The target was a Sphingomonas Immunity MXAN-0049 protein domain-containing protein, possibly a single domain of it: MLLQDETPDGGINTRVSKSSSGRPVQVASVPTRISWPANLKPQDYEALFVRTVSDRLRYLIEDIEPGMHQFIELHYVRKTGEVLHKRWFWQVCNRIDSVFAERPGWVFDRVSWRYPSGDKLIFDVTKSGGSHFWHEKHVYCGLMMSEHAMARLNEEDISGFSLHEYATVQR

The starting design was an 80-residue minibinder: KIKYNKSGGKNRHFLIGFMPYSRIFKLIAEDNPTMQRLEREAERLEEAFYQGIITFEEYAKLADKLAEKVRKEYEKYIKR

Modelled complex:
Amino acid sequence: MLLQDETPDGGINTRVSKSSSGRPVQVASVPTRISWPANLKPQDYEALFVRTVSDRLRYLIEDIEPGMHQFIELHYVRKTGEVLHKRWFWQVCNRIDSVFAERPGWVFDRVSWRYPSGDKLIFDVTKSGGSHFWHEKHVYCGLMMSEHAMARLNEEDISGFSLHEYATVQR
Amino acid sequence: KIKYNKSGGKNRHFLIGFMPYSRIFKLIAEDNPTMQRLEREAERLEEAFYQGIITFEEYAKLADKLAEKVRKEYEKYIKR
């Protein structure tokens, strides 16, 4: 059993909340095995510790954005070491700044925006363009998907995503 | 001219939540007071964000700390 803290970097570059570079990670930084309850079937998307996907979801992502993202094999294992499921660690290899911040009270603060209570993020589609999965450069934990990707996932009844909808602007 | 696409309209963007622990909460919370407390904290945090009381950045930082506590409790459960 290989936990996040057994990798050379303690899992920092592969943690869901910290994995926003938009570039491939070092393979050695990815755990090869994650403990999993034998009585729980994993969803197509799982985000416990690291971001993993099923074969089915991997192939759909690659159909939507061929050659863009990194997939590294790992196994969900029983505490005895028995392999329960094969998964793919999924690194989203695209990083875009599409936050629409030309708004009253919005101030850039080092790496992200501060803004008035009650305001919500809005994204500029002229900057996010034809991208389908990306990290937002200035949104902490800002992993995004396009409406096209969401529609494709729904068509295939892909399980495991929790999505928060945001409005967009275009110029 | 700037054109606004309302929530629920075309050409939306979707943020992939990193608090997709609901099945994990259910699996181990049944007999686990620590996890039950963490679930209530997650619900309060989500509501604060939905109501606009906190920004997404504030929500995400607090959610990351909560996710780490959930991860540690999950590890105890799996090792039993």
């Amino acid at each position: 059993m290989l936990l996040q803290d057994e990798t050379p970097d303690g899992g920092i570059n592969t943690r869901v909340s910290k994995s926003s570079s938009g570039r491939p990670v070092q393979v050695a930084s990815v755990p090869t095995r994650i403990s999993w309850p034998a009585n729980l079937k994993p969803q197509d998307y799982e985000a416990l510790f690291v971001r993993t996907v099923s074969d089915r979801l991997r192939y759909l992502i690659e159909d939507i954005e061929p050659g863009m993202h990194q997939f590294i094999e790992l196994h969900y294992v029983r505490k005895t070491g028995e392999v329960l499921h094969k998964r793919w660690f999924w690194q989203v290899c695209n990083r875009i700044d599409s936050v629409f911040a030309e708004r009253p009270g919005w101030v850039f603060d080092r790496v992200s925006w501060r803004y008035p209570s009650g305001d919500k993020l809005i994204f500029d589609v002229t900057k996010s363009g034809g991208s389908h999965f990306w990290h937002e450069k200035h949104v902490y934990c800002g992993l995004m998907m396009s409406e096209h990707a969401m529609a494709r996932l729904n068509e295939e009844d892909i399980s495991g995503f929790s999505l928060h909808e945001y409005a967009t602007v275009q110029r | 001219k700037i054109k606004y696409n309302k929530s629920g309209g075309k050409n939306r963007h979707f943020l992939i939540g990193f608090m997709p622990y609901s099945r994990i909460f259910k699996l181990i919370a049944e007999d686990n007071p620590t996890m039950q407390r963490l679930e209530r904290e997650a619900e309060r945090l989500e509501e604060a964000f939905y109501q606009g009381i906190i920004t997404f950045e504030e929500y995400a930082k607090l959610a990351d700390k909560l996710a780490e506590k959930v991860r540690k409790e999950y590890e105890k459960y799996i090792k039993r």

The site centred on the target's strand segments Leu143–Ser146 and Leu163–Tyr166, with acidic Glu147 and Glu165 close together. The binder's second strand paired with both segments, and its first ran along the target's Thr168–Gln170. Its helices met two further target patches, one around Pro37, Leu40 and Phe49 and one around Tyr115 and Tyr140.

All structures and binding effects described here were computed, not measured. Each round edited the parent sequence, meaning the best binder up to that point, and was compared with it.

Round 1, N5Q+A60Y, was predicted to leave binding about the same and was not kept. On the binder's first strand, Asn5 had paired with the target's Thr168 and hydrogen-bonded to it, whereas the longer Gln only grazed Thr168 and Gln170. In the third helix, Tyr60 retained alanine's contact with the target's Tyr140 and also reached Cys141. A loss and a gain may have cancelled, or both may have been minor.

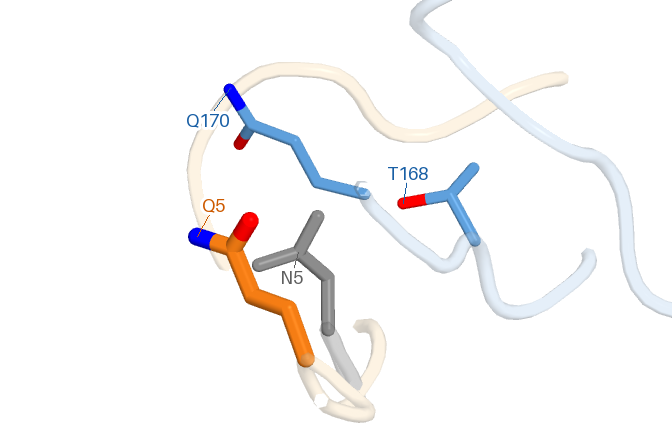
N5Q beside target Thr168 and Gln170, with the old side chain gray, the new one orange and target residues blue. Here and below, any dashes link polar atoms that lie close in one sampled model; the text follows the consensus of the predictions, so the two can differ.

In round 2, R12E+F14L was predicted to weaken binding. The binder's loop residue Arg12 had formed salt bridges with the target's Glu147 and Glu165, and Phe14, on the second strand, had paired with Met145 and rested against Met150 and Leu163. Both replacements made only glancing contacts, and the binder's Asn5 lost its bonds to the target's Thr168. Repulsion between Glu12 and the acidic pair was a plausible cause, although the smaller Leu may have contributed. The parent stood.

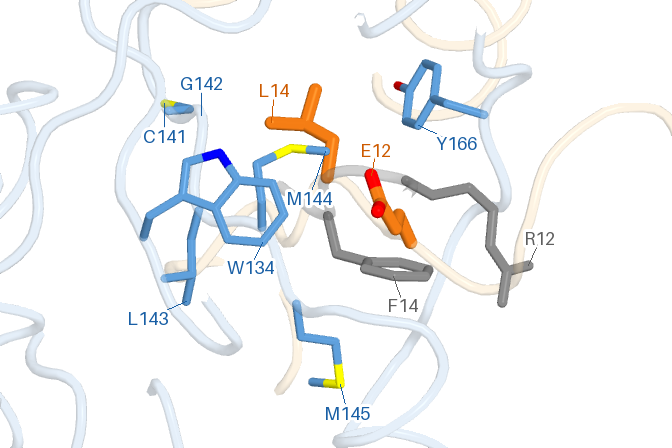
R12E+F14L near target Trp134, Cys141–Met145 and Tyr166, with the old binder laid onto the new pose.

Round 3 introduced R12F+E46R, which was also predicted to weaken binding and was dropped. The binder's Phe12 preserved the backbone bonds to the target's Glu147 and lay against Glu165, Tyr166 and Ala167, but could form no salt bridges. Arg46, in the second helix, hydrogen-bonded to the target's His164, which Glu had only brushed. Both sequences lacking Arg12 had now fared worse, suggesting that its charge mattered, though neither tested it alone.

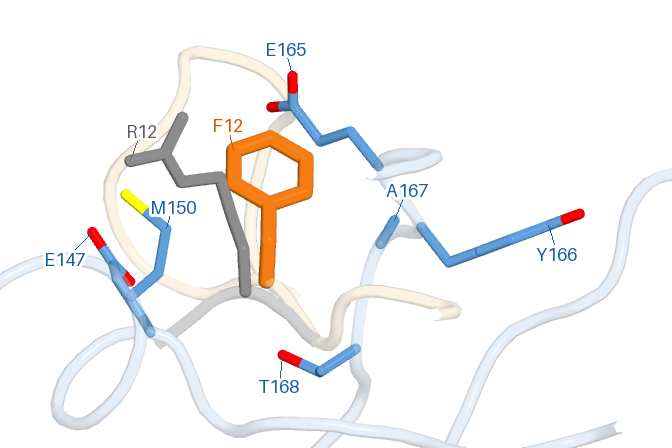
R12F with target Glu147, Met150 and Glu165–Thr168.

For Y50F, in round 4, predicted binding was essentially unchanged, and the parent was retained. The binder's Tyr50, in the second helix, had only skimmed the target's Lys120, while Phe settled against His164. The hydroxyl appeared to contribute little in this parent.

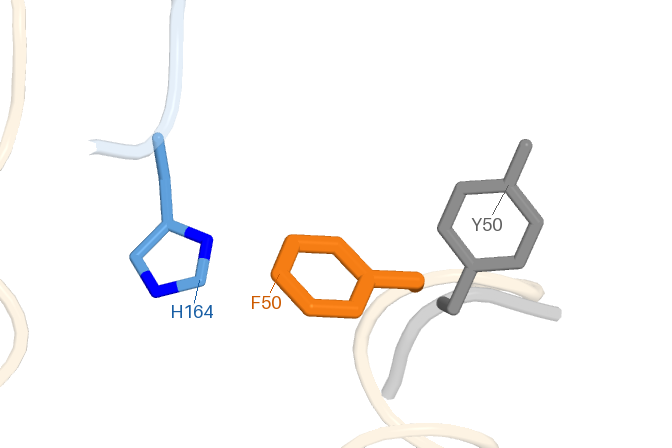
Y50F with target His164.

Round 5, I16V, likewise made little difference to predicted binding and was not adopted. On the binder's second strand, Ile16 had sat among the target's Tyr45, Leu143, Met145, Phe161 and Leu163. Val lost Met145 but kept the others and the backbone pairing with Leu143. This hydrophobic pocket seemed to accept a slightly smaller β-branched side chain.

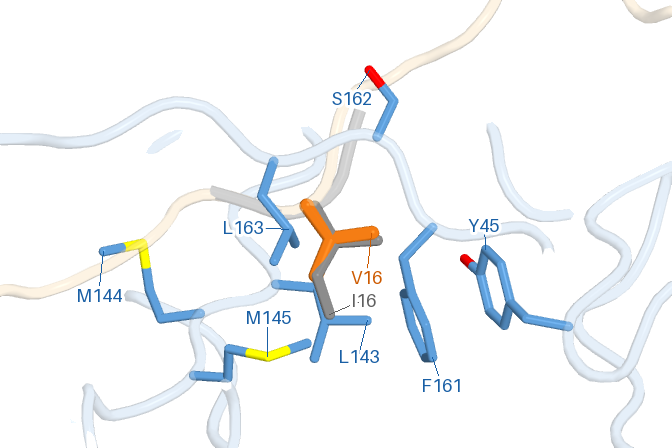
I16V among target Tyr45, Leu143–Met145 and Phe161–Leu163.

I78F, in round 6, was predicted neither to strengthen nor to weaken binding appreciably. Near the end of the binder's third helix, Ile78 had touched the target's Ser35 and Pro37, and Phe added Trp36. The ring was accommodated without evident benefit, and the parent was unchanged.

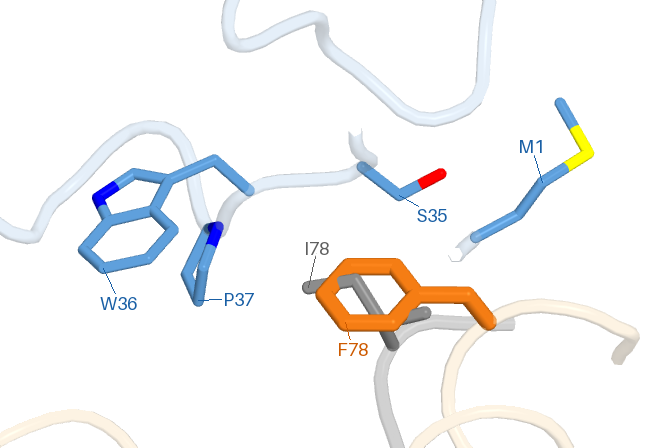
I78F near target Met1 and Ser35–Pro37.

Round 7 combined N5F+F14L; predicted binding weakened, and the pair was discarded. The binder's Phe5 had no lasting contact with the target, forfeiting asparagine's bonds to Thr168. Leu14 this time stayed paired with the target's Met145 and touched Met150, Leu163 and Glu165, though not Glu147. Either the detached position 5 or the loss of the ring at position 14 could have been responsible.

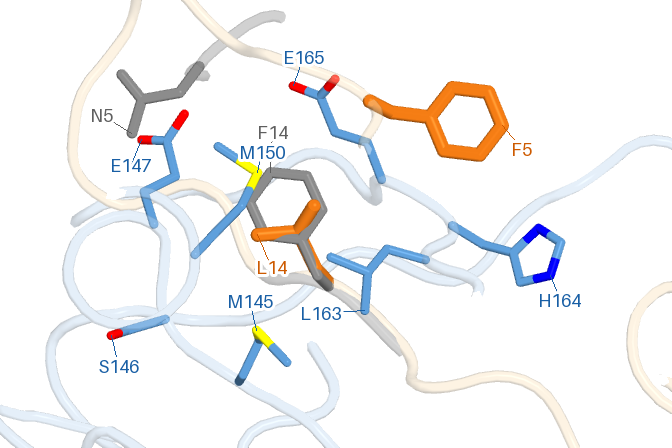
N5F+F14L, shown with target Met145–Glu147, Met150 and Leu163–Glu165.

In round 8, F56H was predicted to strengthen binding, and it entered the parent sequence. In the binder's third helix, Phe56 had leaned on the target's Leu121 and Val139, with a backbone hydrogen bond to Tyr115. His kept that bond and the Val139 contact, nestled against Tyr115 and Tyr140, and hydrogen-bonded to the backbone of Trp113 and Tyr140. An imidazole offers a flat ring together with polar nitrogens, so it probably satisfied backbone groups that a phenyl ring could not.

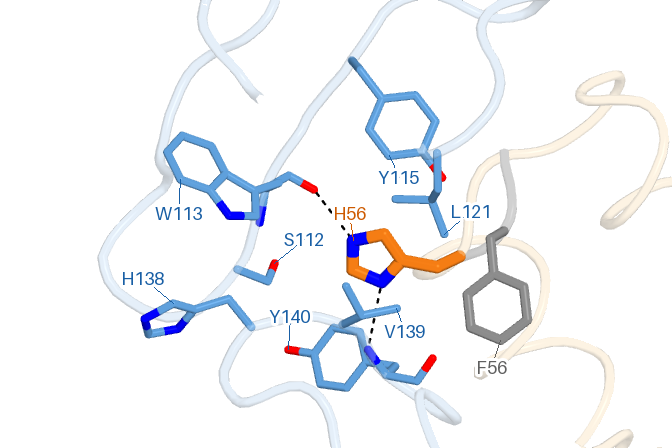
F56H with target Ser112, Trp113, Tyr115, Leu121 and His138–Tyr140.

Round 9, L15E+Y50F, was predicted to weaken binding relative to the new parent, which stayed in place. On the binder's second strand, Glu15 kept leucine's pairing with the target's His164 and its contacts with Met144 and Tyr166, adding a hydrogen bond to Tyr166. It nevertheless put a charge against largely nonpolar neighbours. The binder's Tyr50 had by now engaged the target's Lys120, His164 and Tyr166, and Phe retained only His164, so its earlier neutrality did not necessarily carry over.

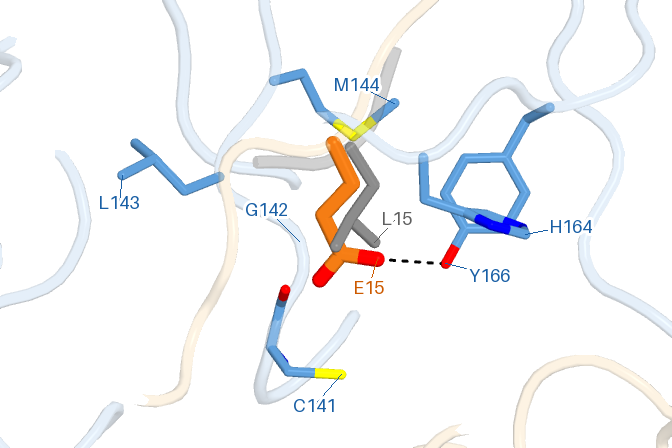
L15E with target Cys141–Met144, His164 and Tyr166.

With G17R+R23N in round 10, binding was predicted to strengthen, and both edits were carried forward. Just past the binder's second strand, Arg17 kept glycine's backbone pairing with the target's Ser162 and added packing against it. In the first helix, Asn23 preserved arginine's contacts with the target's Leu40, Lys41 and Gln43 and gained a backbone hydrogen bond to Glu46. Between them, the binder's Tyr21 paired with the target's Ala47, and Pro20 met the target's Phe49. The connecting loop may have seated better, but the edits' separate shares were unknown.

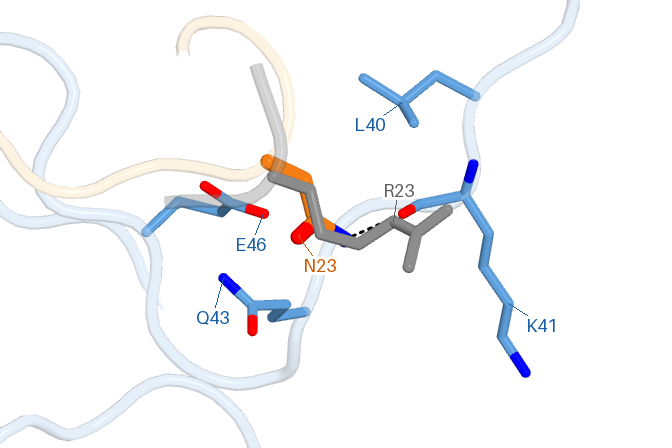
R23N with target Leu40, Lys41, Gln43 and Glu46.

Round 11, H13F+Y74F, was predicted to weaken binding greatly and was rejected. On the binder's second strand, His13 had sat among the target's Phe123, Trp134 and Thr168 and hydrogen-bonded to Ser128. In the third helix, Tyr74 had hydrogen-bonded to the backbone of the target's Ser35. Each Phe touched more of the target but lost the side-chain hydrogen bond. Extra nonpolar contact apparently could not replace these polar anchors, though which mattered more was unresolved.

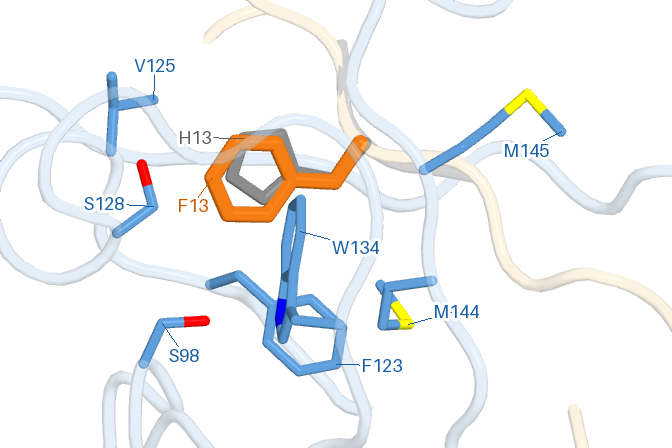
H13F with target Ser98, Phe123, Val125, Ser128, Trp134, Met144 and Met145.

I78V, in round 12, was also predicted to weaken binding sharply and was set aside. The binder's Val78 touched the target's Ser35 just as Ile had, so local contacts did not explain the size of the effect. Elsewhere, the binder's Pro20, Tyr21 and Asn23 lost the contacts gained in round 10. Since Phe had been tolerated in an earlier parent, position 78 may have needed a minimum bulk.

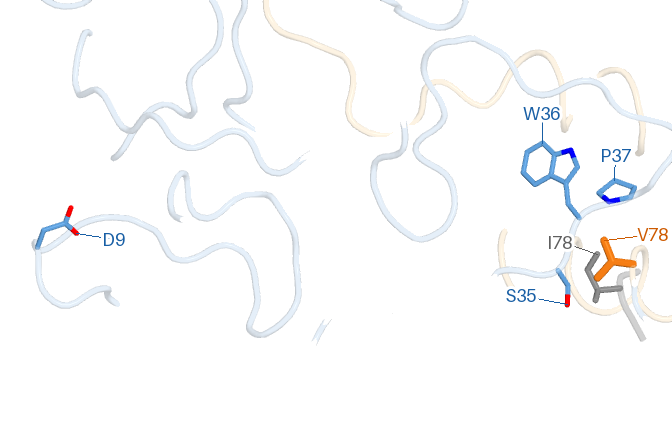
I78V near target Asp9 and Ser35–Pro37.

Round 13 tested N5T alone; it was predicted to weaken binding and was not retained. The binder's Thr5 came away from the target's Thr168, and Lys3 lost its pairing with the target's Gln170, suggesting that the first strand had loosened. Phe5 had also detached, whereas Gln5, in a neutral pair of edits, had stayed in light contact. An unbranched amide may have suited this position best.

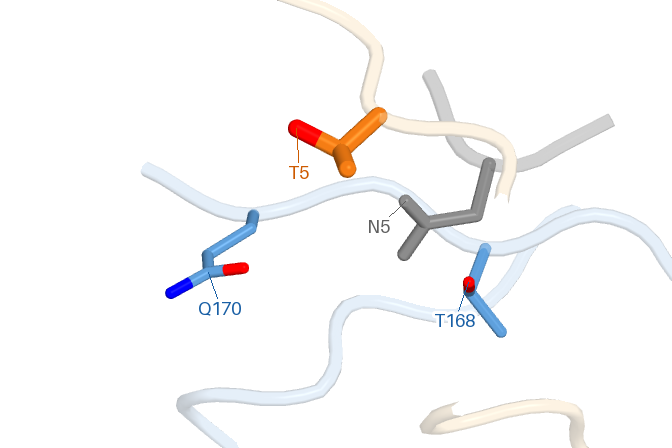
N5T with target Thr168 and Gln170.

In round 14, predicted binding weakened with L27F, leaving the parent as it was. In the binder's first helix, both Leu and Phe lay against the target's Pro37 and Leu40, so the direct contacts gave no explanation. The larger ring may have nudged the helix, since the binder's Pro20 and Tyr21 lost their hold on the target's Phe49 and Ala47.

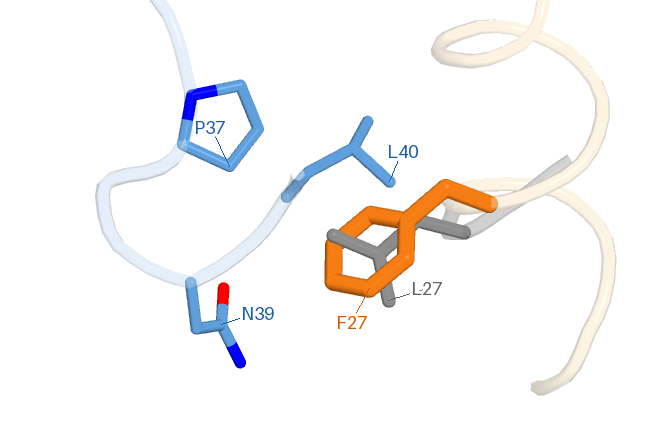
L27F with target Pro37, Asn39 and Leu40.

Round 15, Y50F+R71K, was predicted to weaken binding and was not carried forward. The binder's Phe50 kept the target's His164 but lost tyrosine's contact with Tyr166 and its hydrogen bond to the Glu165 backbone. In the third helix, Lys71 retained arginine's contact with the target's Phe49, reached Thr14 and hydrogen-bonded to the Ile12 backbone. The hydroxyl may have become useful in this parent, but a cost from Lys could not be excluded.

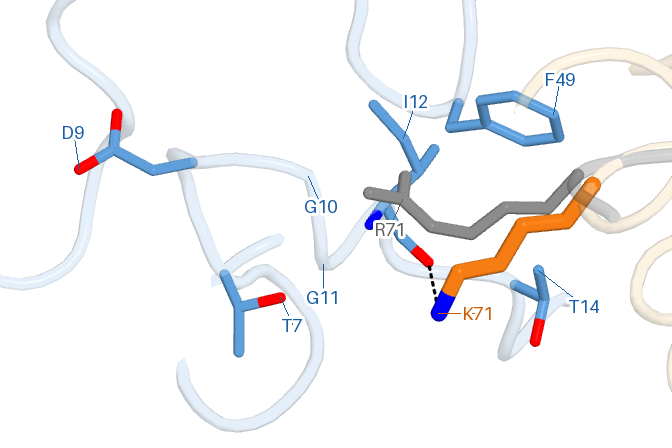
R71K with target Thr7, Asp9–Ile12, Thr14 and Phe49.

N11G, in round 16, left predicted binding roughly level, and the parent was kept. This binder loop position bonded to the target's Glu147 and Thr168 through its backbone, and Gly did the same, which probably made the side chain dispensable.

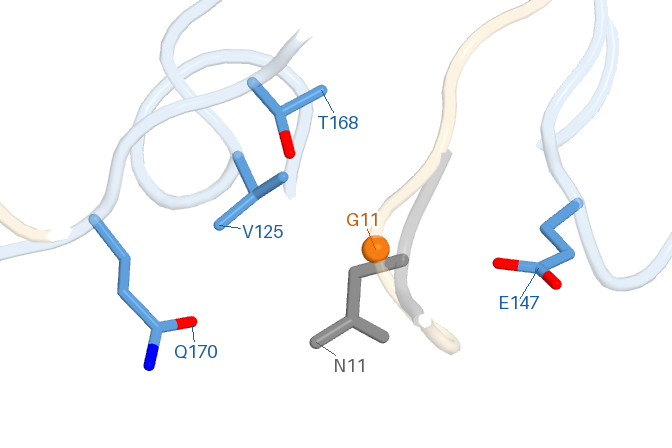
N11G with target Val125, Glu147, Thr168 and Gln170.

Round 17 applied L15E alone, and it was predicted to weaken binding, so the parent remained. The binder's Glu15 stayed paired with the target's His164 and hydrogen-bonded to Tyr166 and the Gly142 backbone, but lost leucine's contact with Met144. Both Glu15 variants had fared worse despite added hydrogen bonds, consistent with a penalty for partly burying a carboxylate.

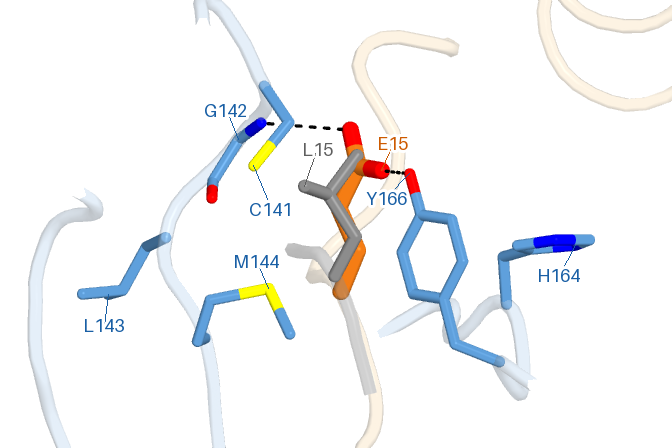
L15E among target Cys141–Met144, His164 and Tyr166.

The best design overall was the round 10 sequence, carrying G17R+R23N+F56H. Its interface was modelled with confidence, and it was predicted to bind much more strongly than the starting design: KIKYNKSGGKNRHFLIRFMPYSNIFKLIAEDNPTMQRLEREAERLEEAFYQGIITHEEYAKLADKLAEKVRKEYEKYIKR

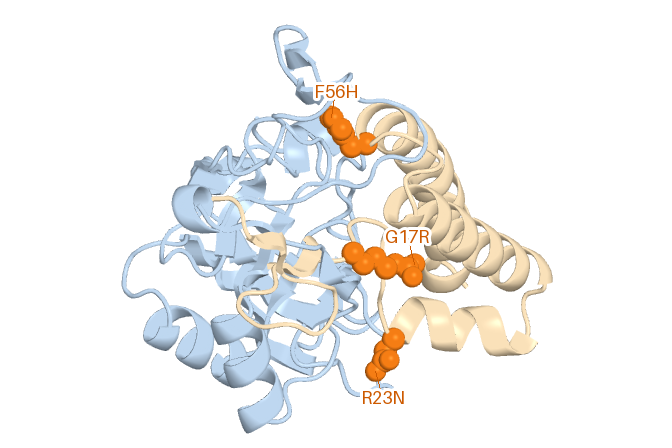
The final complex, with the target pale blue, the binder pale orange and side chains that differ from the start as orange spheres.

Overall, the predictions favored a binder whose strands paired with the target's Leu143–Met145 and Ser162–Gln170 segments. Along this core they favored Asn5 beside the target's Thr168, a positive Arg12 facing Glu147 and Glu165, and hydrophobic residues at binder positions 14 to 16: Phe, Leu, and Ile or Val. They also favored rings able to hydrogen-bond, most clearly His56 at the target's Trp113 and Tyr140. His13, Tyr74 and, in later parents, Tyr50 fitted that pattern, though on evidence from paired edits, as was also true of Arg12 and Phe14. Arg17 and Asn23 were favored together, while the side chain at position 11 appeared optional.

The predictions argued against Thr at binder position 5, Glu at 15, Phe at 27 and especially Val at 78. They also disfavored pairs of edits that removed the charge of Arg12 or traded hydrogen-bonding rings for Phe, even when new contacts formed.